Redesigning a minibinder against an antibiotic biosynthesis monooxygenase

The target is an antibiotic biosynthesis monooxygenase from unclassified Acidobacteriota, or possibly one domain of it. Its binding site spans a helical surface and neighboring strands.

Target sequence: MLILVVRLTIKAGHENEVIESFRKLQEETRREPGCIMYVVQRGIEDPRHYLIYEQYQNQAALDTHRASAHFIEYATNGFYRVVEERQAELFNPL

Starting minibinder, 65 residues: EVRKIEIGNYTLIFAPKGVAAIFDEDEFFVMKVEGVEDQDAFEELAREALEAGDVERLRELLEKR

A model of the two together, with the target as the first chain:
């Protein structure tokens, strides 16, 4: 099992346009056979901040997610166009 | 099966319909490339720019295609 945590800050003025992209990406990603968990979360203190918690069976499953049509449409062509800050880190479970 | 290539500190992932996605060493999405008809030729082009870390050079070369 492979864990990816992504933190994103959305550019001011673009907050509403990304919500649907995040929701659609979450819905489609959860249907991937290799996706164990996918949760998009919005900051309480700053609604431009988002955290995506992702779990995949292995690296091949994460690679498949990144090559998917829904990743290209909703992330690559969607919310990543209006991100001003980003951080990602991989984890192994204990 | 997903084709994945590592070039310098970048990772290229080939997606269907002639798309390539590029991620950096922090696992972050950097750019998308469309119209990739020859993956081996694209790899050679990308390697020349990305081994030097010059993502903007790659963007410029690809916009001419």
């Amino acid at each position: 099992m492979l864990i990816l945590v992504v933190r994103l800050t959305i550019k001011a003025g673009h907050e509403n346009e990304v919500i649907e992209s995040f929701r659609k990406l979450q819905e489609e990603t959860r249907r991937e056979p290799g996706c164990i968990m996918y949760v998009v979360q919005r900051g309480i203190e700053d609604p431009r901040h988002y955290l995506i918690y992702e779990q995949y069976q292995n690296q091949a499953a994460l690679d498949t997610h990144r090559a998917s049509a829904h990743f290209i449409e909703y992330a690559t062509n969607g919310f990543y166009r209006v991100v001003e800050e980003r951080q990602a880190e991989l984890f192994n479970p204990l | 099966e997903v084709r994945k290539i590592e070039i310098g500190n970048y990772t290229l992932i080939f997606a269907p319909k002639g798309v390539a996605a590029i991620f950096d060493e922090d696992e972050f999405f950097v750019m998308k490339v469309e119209g990739v008809e020859d993956q081996d030729a694209f790899e050679e082009l990308a390697r020349e720019a990305l081994e030097a870390g010059d993502v903007e050079r790659l963007r410029e070369l690809l916009e001419k295609r």

All structures and binding effects here are computer predictions, not laboratory measurements.

Initially, the binder's strands rest on the target's helices, while a loop reaches the target's strands. Each design makes three replacements in the baseline, the best binder so far.

The first design changes asparagine 9 to aspartate, lysine 32 to glutamine and alanine 49 to leucine, which is predicted to weaken binding. Only Lys32 had steady contacts, lying against target Thr76 and hydrogen bonding to Asn77. The variant cannot be placed reliably, so the cause is unclear.

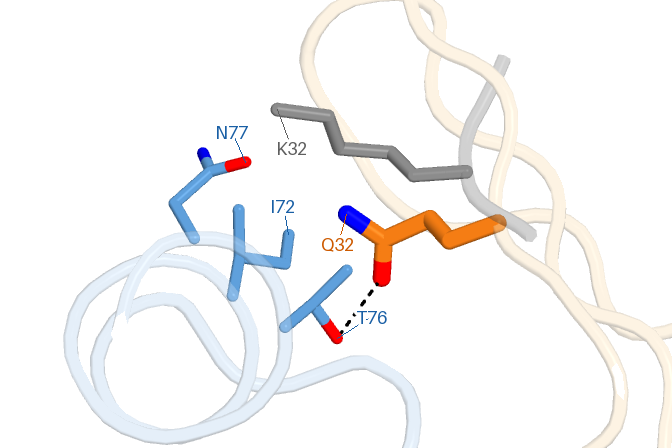
Lysine 32 to glutamine near target Thr76 and Asn77, with the old side chain gray, the new orange and the target's residues blue. Here and below, any dashes link polar atoms that lie close in one sampled model; some don't hold up in repeat predictions, and the text doesn't count them.

With valine 2 to isoleucine, phenylalanine 23 to valine and glutamate 27 to arginine, the modelled interface is plausibly less stable. No clear pose emerges. Glu27 formed a salt bridge with target Arg66, which arginine may repel, and valine may not match Phe23's reach to target Phe71.

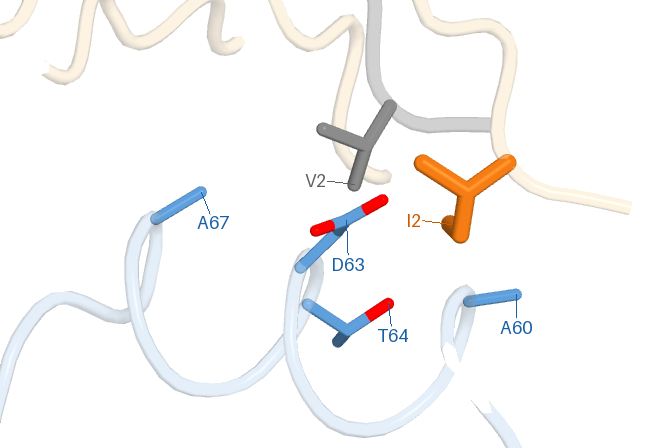
Valine 2 to isoleucine beside target Asp63, Thr64 and Ala67.

Checked in silico, phenylalanine 14 to glycine, aspartate 26 to arginine and phenylalanine 28 to tyrosine look like a downgrade. The new contacts are uncertain. Tyrosine adds a hydroxyl where Phe28 met target Val6 and Tyr80. Phe14 only grazed the target, so losing it may instead disturb the binder's fold.

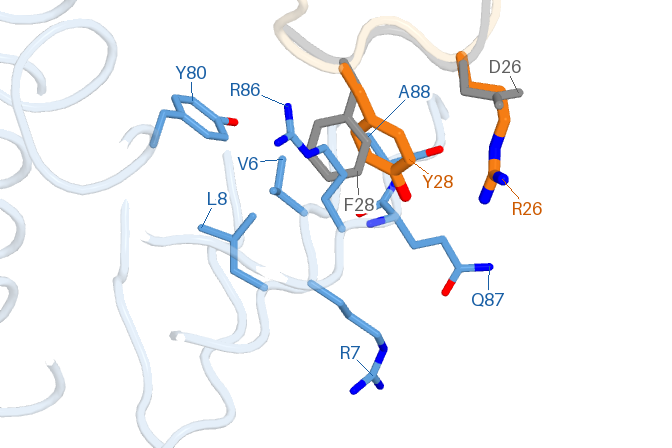
Phenylalanine 28 to tyrosine and aspartate 26 to arginine, overlaid on the baseline near target Val6, Tyr80 and Ala88.

Changing phenylalanine 14 to leucine, glutamate 27 to glycine and phenylalanine 28 to glycine weakens predicted binding. The loop gives up side chains that touched target Arg66 and Tyr80, but without a dependable pose, their loss cannot be separated from the replacement at position 14.

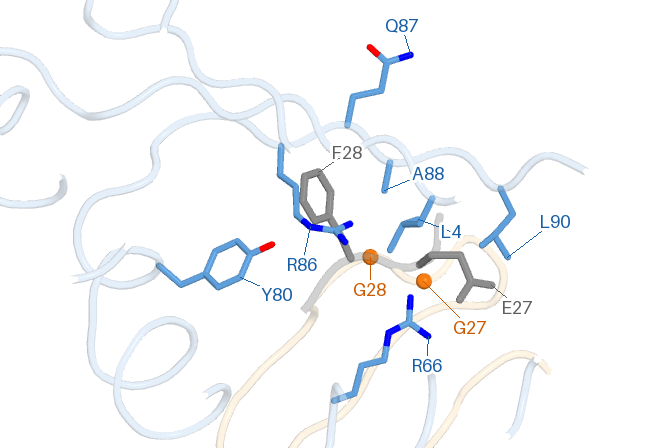
Phenylalanine 28 and glutamate 27 to glycine near target Arg66, Tyr80 and Leu90.

After isoleucine 13 to threonine, phenylalanine 23 to glutamate and lysine 32 to aspartate, the computed interface is plausibly less stable. Ile13 and Phe23 covered a target patch including Ala67 and Phe71. Polar side chains probably suit it poorly, though their placement is unresolved.

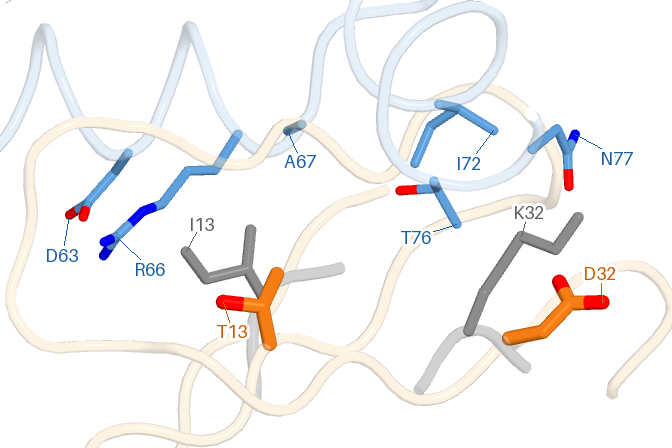
Lysine 32 to aspartate and isoleucine 13 to threonine, overlaid on the baseline near target Ala67 and Asn77.

Lysine 4 to arginine, isoleucine 13 to valine and glutamate 27 to leucine look like a downgrade in the model. The binder finds no settled position. Arginine keeps the charge that paired Lys4 with target Asp63 but alters its geometry, while valine offers target Ala67 less surface.

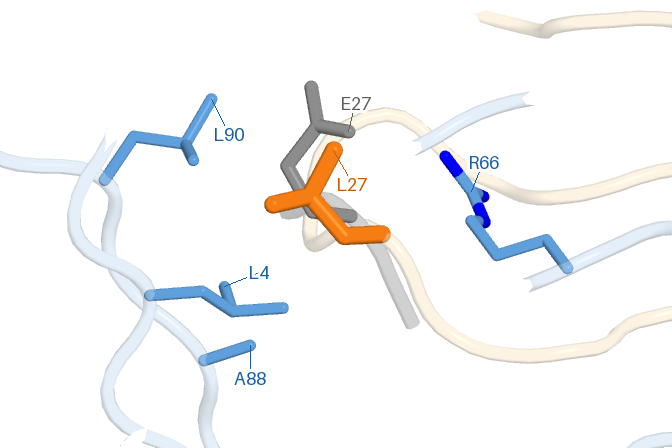
Glutamate 27 to leucine beside target Arg66 and Leu90.

Changing valine 2 to threonine, isoleucine 13 to glutamine and phenylalanine 28 to serine is expected to weaken binding. Val2 and Ile13 both lay against target Ala67, whose methyl group offers polar replacements no hydrogen bond. That may explain why no convincing complex forms.

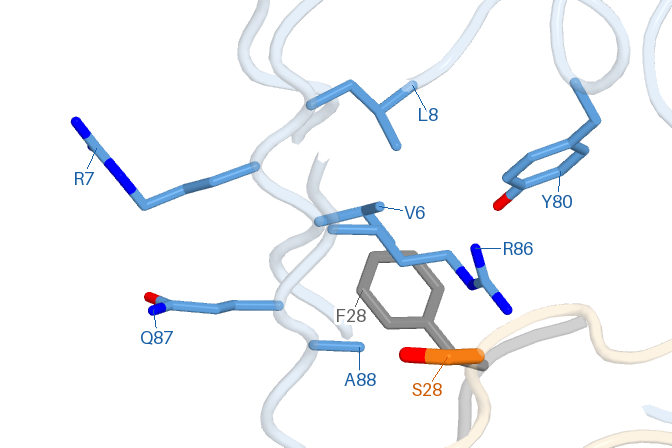
Phenylalanine 28 to serine near target Val6, Tyr80 and Arg86.

With lysine 4 to methionine, valine 19 to lysine and phenylalanine 29 to serine, the predicted interface is plausibly less stable. The pose is uncertain, but methionine cannot keep the salt bridge to target Asp63, and the others put polar groups where hydrophobic ones met target Ile72 and Tyr80. The starting binder remains the baseline.

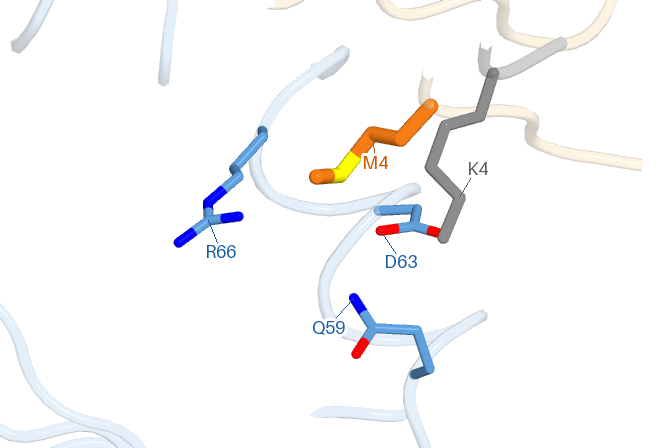
Lysine 4 to methionine near target Gln59, Asp63 and Arg66.

Checked in silico, glycine 8 to leucine, glutamate 27 to glycine and phenylalanine 28 to glycine look like a large upgrade. Gly27 keeps the backbone hydrogen bond to target Arg66 without the salt bridge, and Gly28 merely brushes target Ala88. Binder Phe29 gains contact with target Phe71, while binder Lys32 stops resting on target Thr76.

These contacts do not readily explain the gain, and Leu8 has no steady target partner. The same glycines fared worse alongside leucine 14, suggesting that adding Leu8 or keeping Phe14 matters. All three replacements enter the baseline.

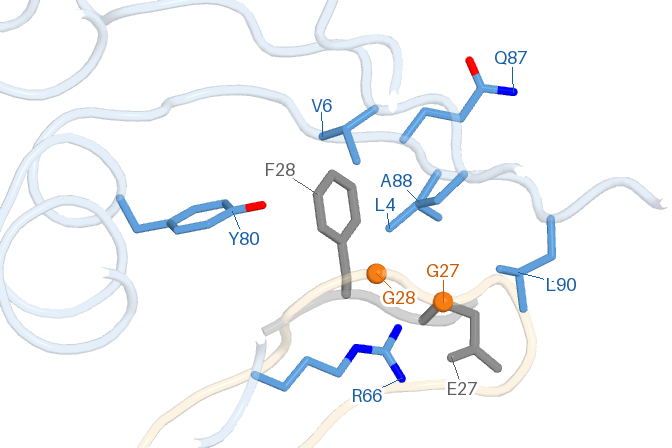
Phenylalanine 28 and glutamate 27 to glycine near target Arg66, Tyr80 and Ala88.

Changing lysine 4 to isoleucine, proline 16 to aspartate and aspartate 26 to leucine greatly weakens predicted binding. No reliable pose remains. Isoleucine cannot pair with target Asp63, and leucine may reshape the loop where Asp26 shares a backbone hydrogen bond with target Glu89 in the baseline.

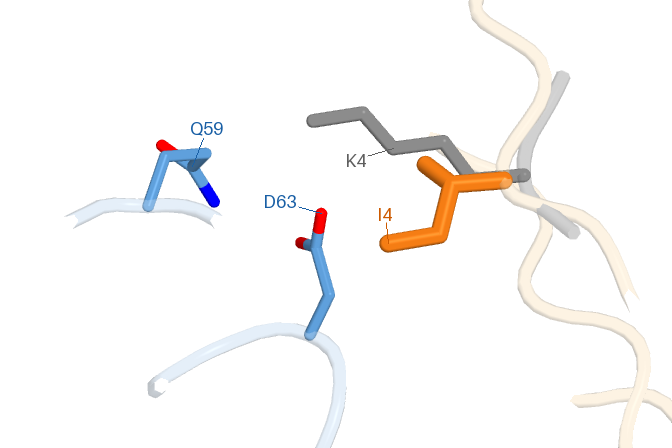
Lysine 4 to isoleucine, overlaid on the baseline near target Gln59 and Asp63.

After lysine 4 to isoleucine, valine 19 to leucine and phenylalanine 29 to alanine, the modelled interface is plausibly far less stable. Its geometry is unresolved, but the charge facing target Asp63 is gone, as is the ring that spanned target Phe71, Thr76 and Tyr80. Either loss could matter.

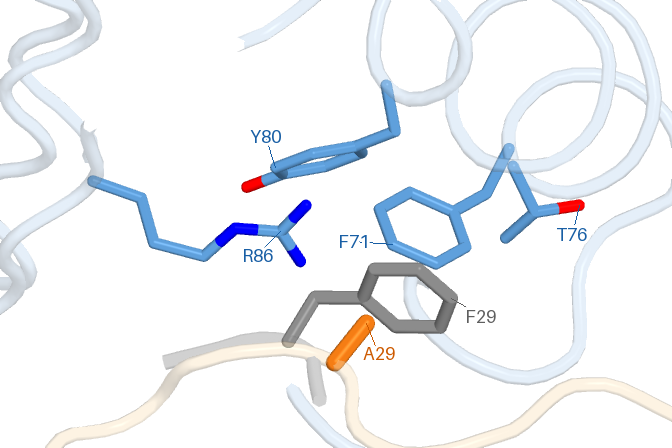
Phenylalanine 29 to alanine, overlaid on the baseline near target Phe71, Thr76 and Tyr80.

Phenylalanine 14 to methionine, phenylalanine 23 to isoleucine and aspartate 26 to valine look like a large computed downgrade. The binder has no clear placement. Isoleucine may not reproduce Phe23's flat surface against target Arg66 and Phe71, and branched valine may strain the loop beside target Glu89.

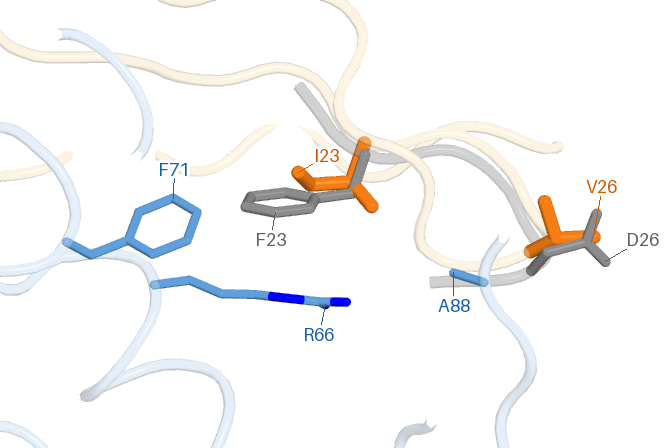
Aspartate 26 to valine and phenylalanine 23 to isoleucine, overlaid on the baseline near target Arg66, Phe71 and Ala88.

Changing alanine 21 to asparagine, lysine 32 to glutamine and glutamate 63 to alanine improves predicted binding. Where Ala21 had no steady contact, Asn21 hydrogen bonds to the backbone of target Arg66. Gln32 keeps the bond to target Asn77 and also touches and hydrogen bonds to Thr76. Binder position 63 still has no steady contact.

Elsewhere, binder Glu34 gains a salt bridge with target Arg81 and binder Val19 settles against target Ile72, while binder Ala15 and Phe29 lose their contacts with target Ile72 and Phe71, respectively. The new amides, able to donate and accept hydrogen bonds, plausibly help, but neither is tested alone, and Gln32 also appeared in the weaker first design. All three replacements join the baseline.

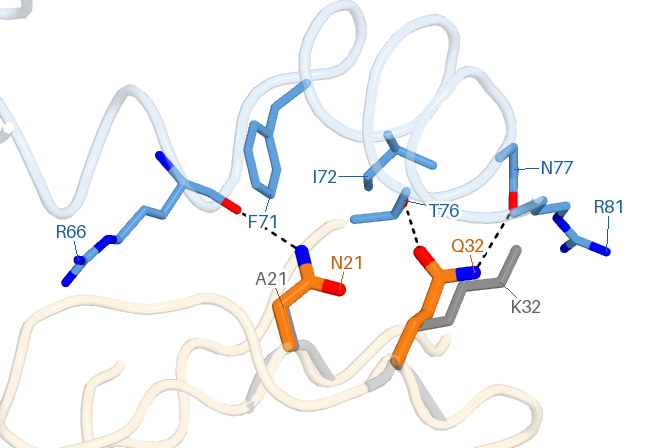
Lysine 32 to glutamine and alanine 21 to asparagine near target Arg66, Thr76 and Asn77.

With lysine 4 to glutamate, phenylalanine 14 to tryptophan and glutamine 32 to serine, the predicted interface is plausibly far less stable. The new contacts are unknown, but glutamate may repel target Asp63, and serine may be too short to bridge target Thr76 and Asn77.

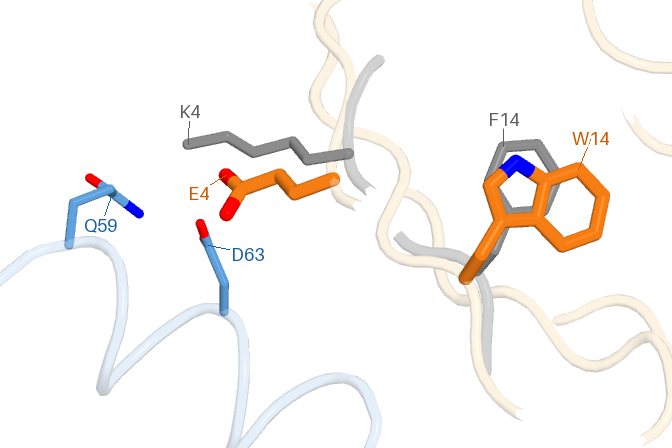
Lysine 4 to glutamate and phenylalanine 14 to tryptophan, overlaid on the baseline near target Gln59 and Asp63.

In silico, valine 19 to threonine, phenylalanine 23 to tyrosine and glycine 27 to aspartate look like a large downgrade. No trustworthy pose results. The added hydroxyls may be costly to bury against target Ile72 and Phe71, and aspartate may restrict the loop beside target Arg66.

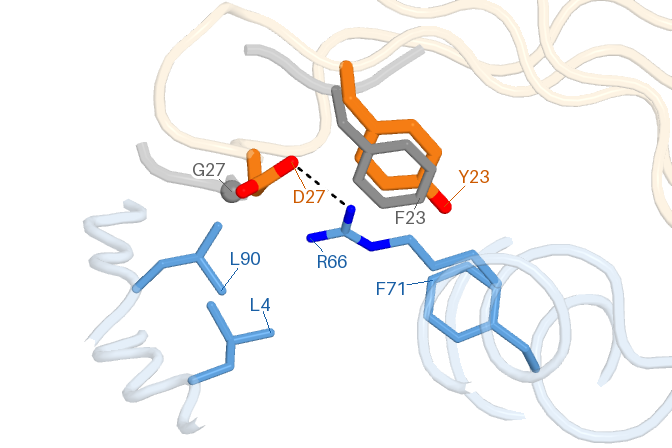
Glycine 27 to aspartate and phenylalanine 23 to tyrosine near target Arg66, Phe71 and Leu90.

Changing phenylalanine 29 to glutamate, glutamine 32 to aspartate and glutamate 34 to threonine is predicted to weaken binding sharply. A charge replaces the ring against target Tyr80, aspartate lacks the amide that engaged target Thr76 and Asn77, and threonine cannot form the salt bridge to target Arg81. Any of these could explain why no definite pose remains.

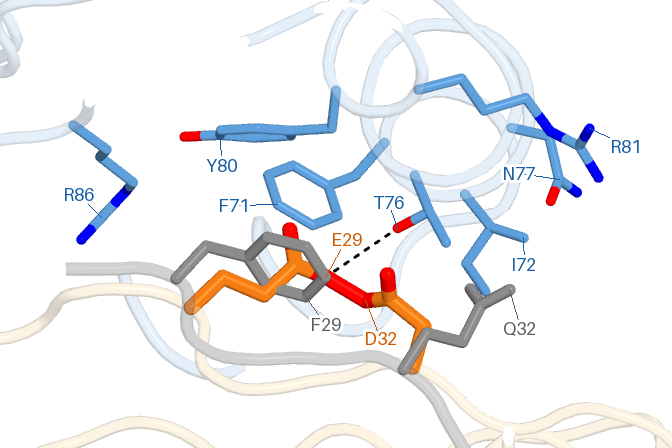
Phenylalanine 29 to glutamate and glutamine 32 to aspartate near target Thr76, Asn77 and Tyr80.

The best design, predicted to bind far better than the start, carries Leu8, Asn21, Gly27, Gly28, Gln32 and Ala63: EVRKIEILNYTLIFAPKGVANIFDEDGGFVMQVEGVEDQDAFEELAREALEAGDVERLRELLAKR

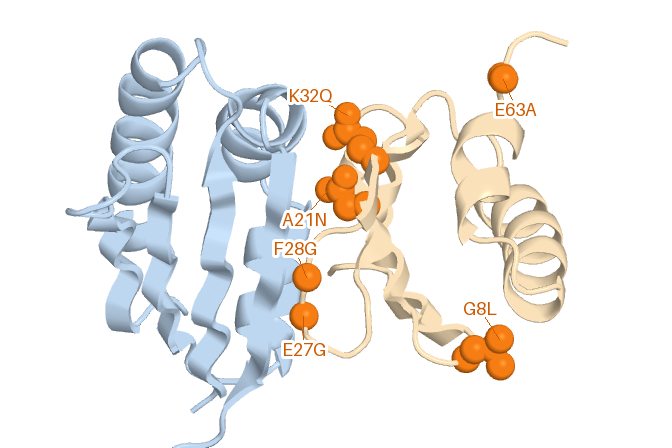
The final complex, with the target pale blue, the binder pale orange and side chains that differ from the start as orange spheres.

Because replacements always come together, preferences at single positions are inferences. The predictions favor a hydrophobic binder face: Val2, Ile13 and Ala15 around target Ala67, Val19 on target Ile72, Phe23 against target Arg66 and Phe71, and Phe29 against target Thr76 and Tyr80. Around it, they favor complementary charges, with Lys4 facing target Asp63 and Glu34 facing target Arg81, and neutral amides, with Asn21 reaching the backbone of target Arg66 and Gln32 reaching target Thr76 and Asn77.

The binder loop uses its backbone to hold target Arg66, Arg86 and Glu89, and glycines at 27 and 28 are favored in the company of Leu8 and Phe14. The predictions disfavor designs that make the hydrophobic face polar or replace binder Lys4, Phe14, Phe23, Asp26 or Phe29.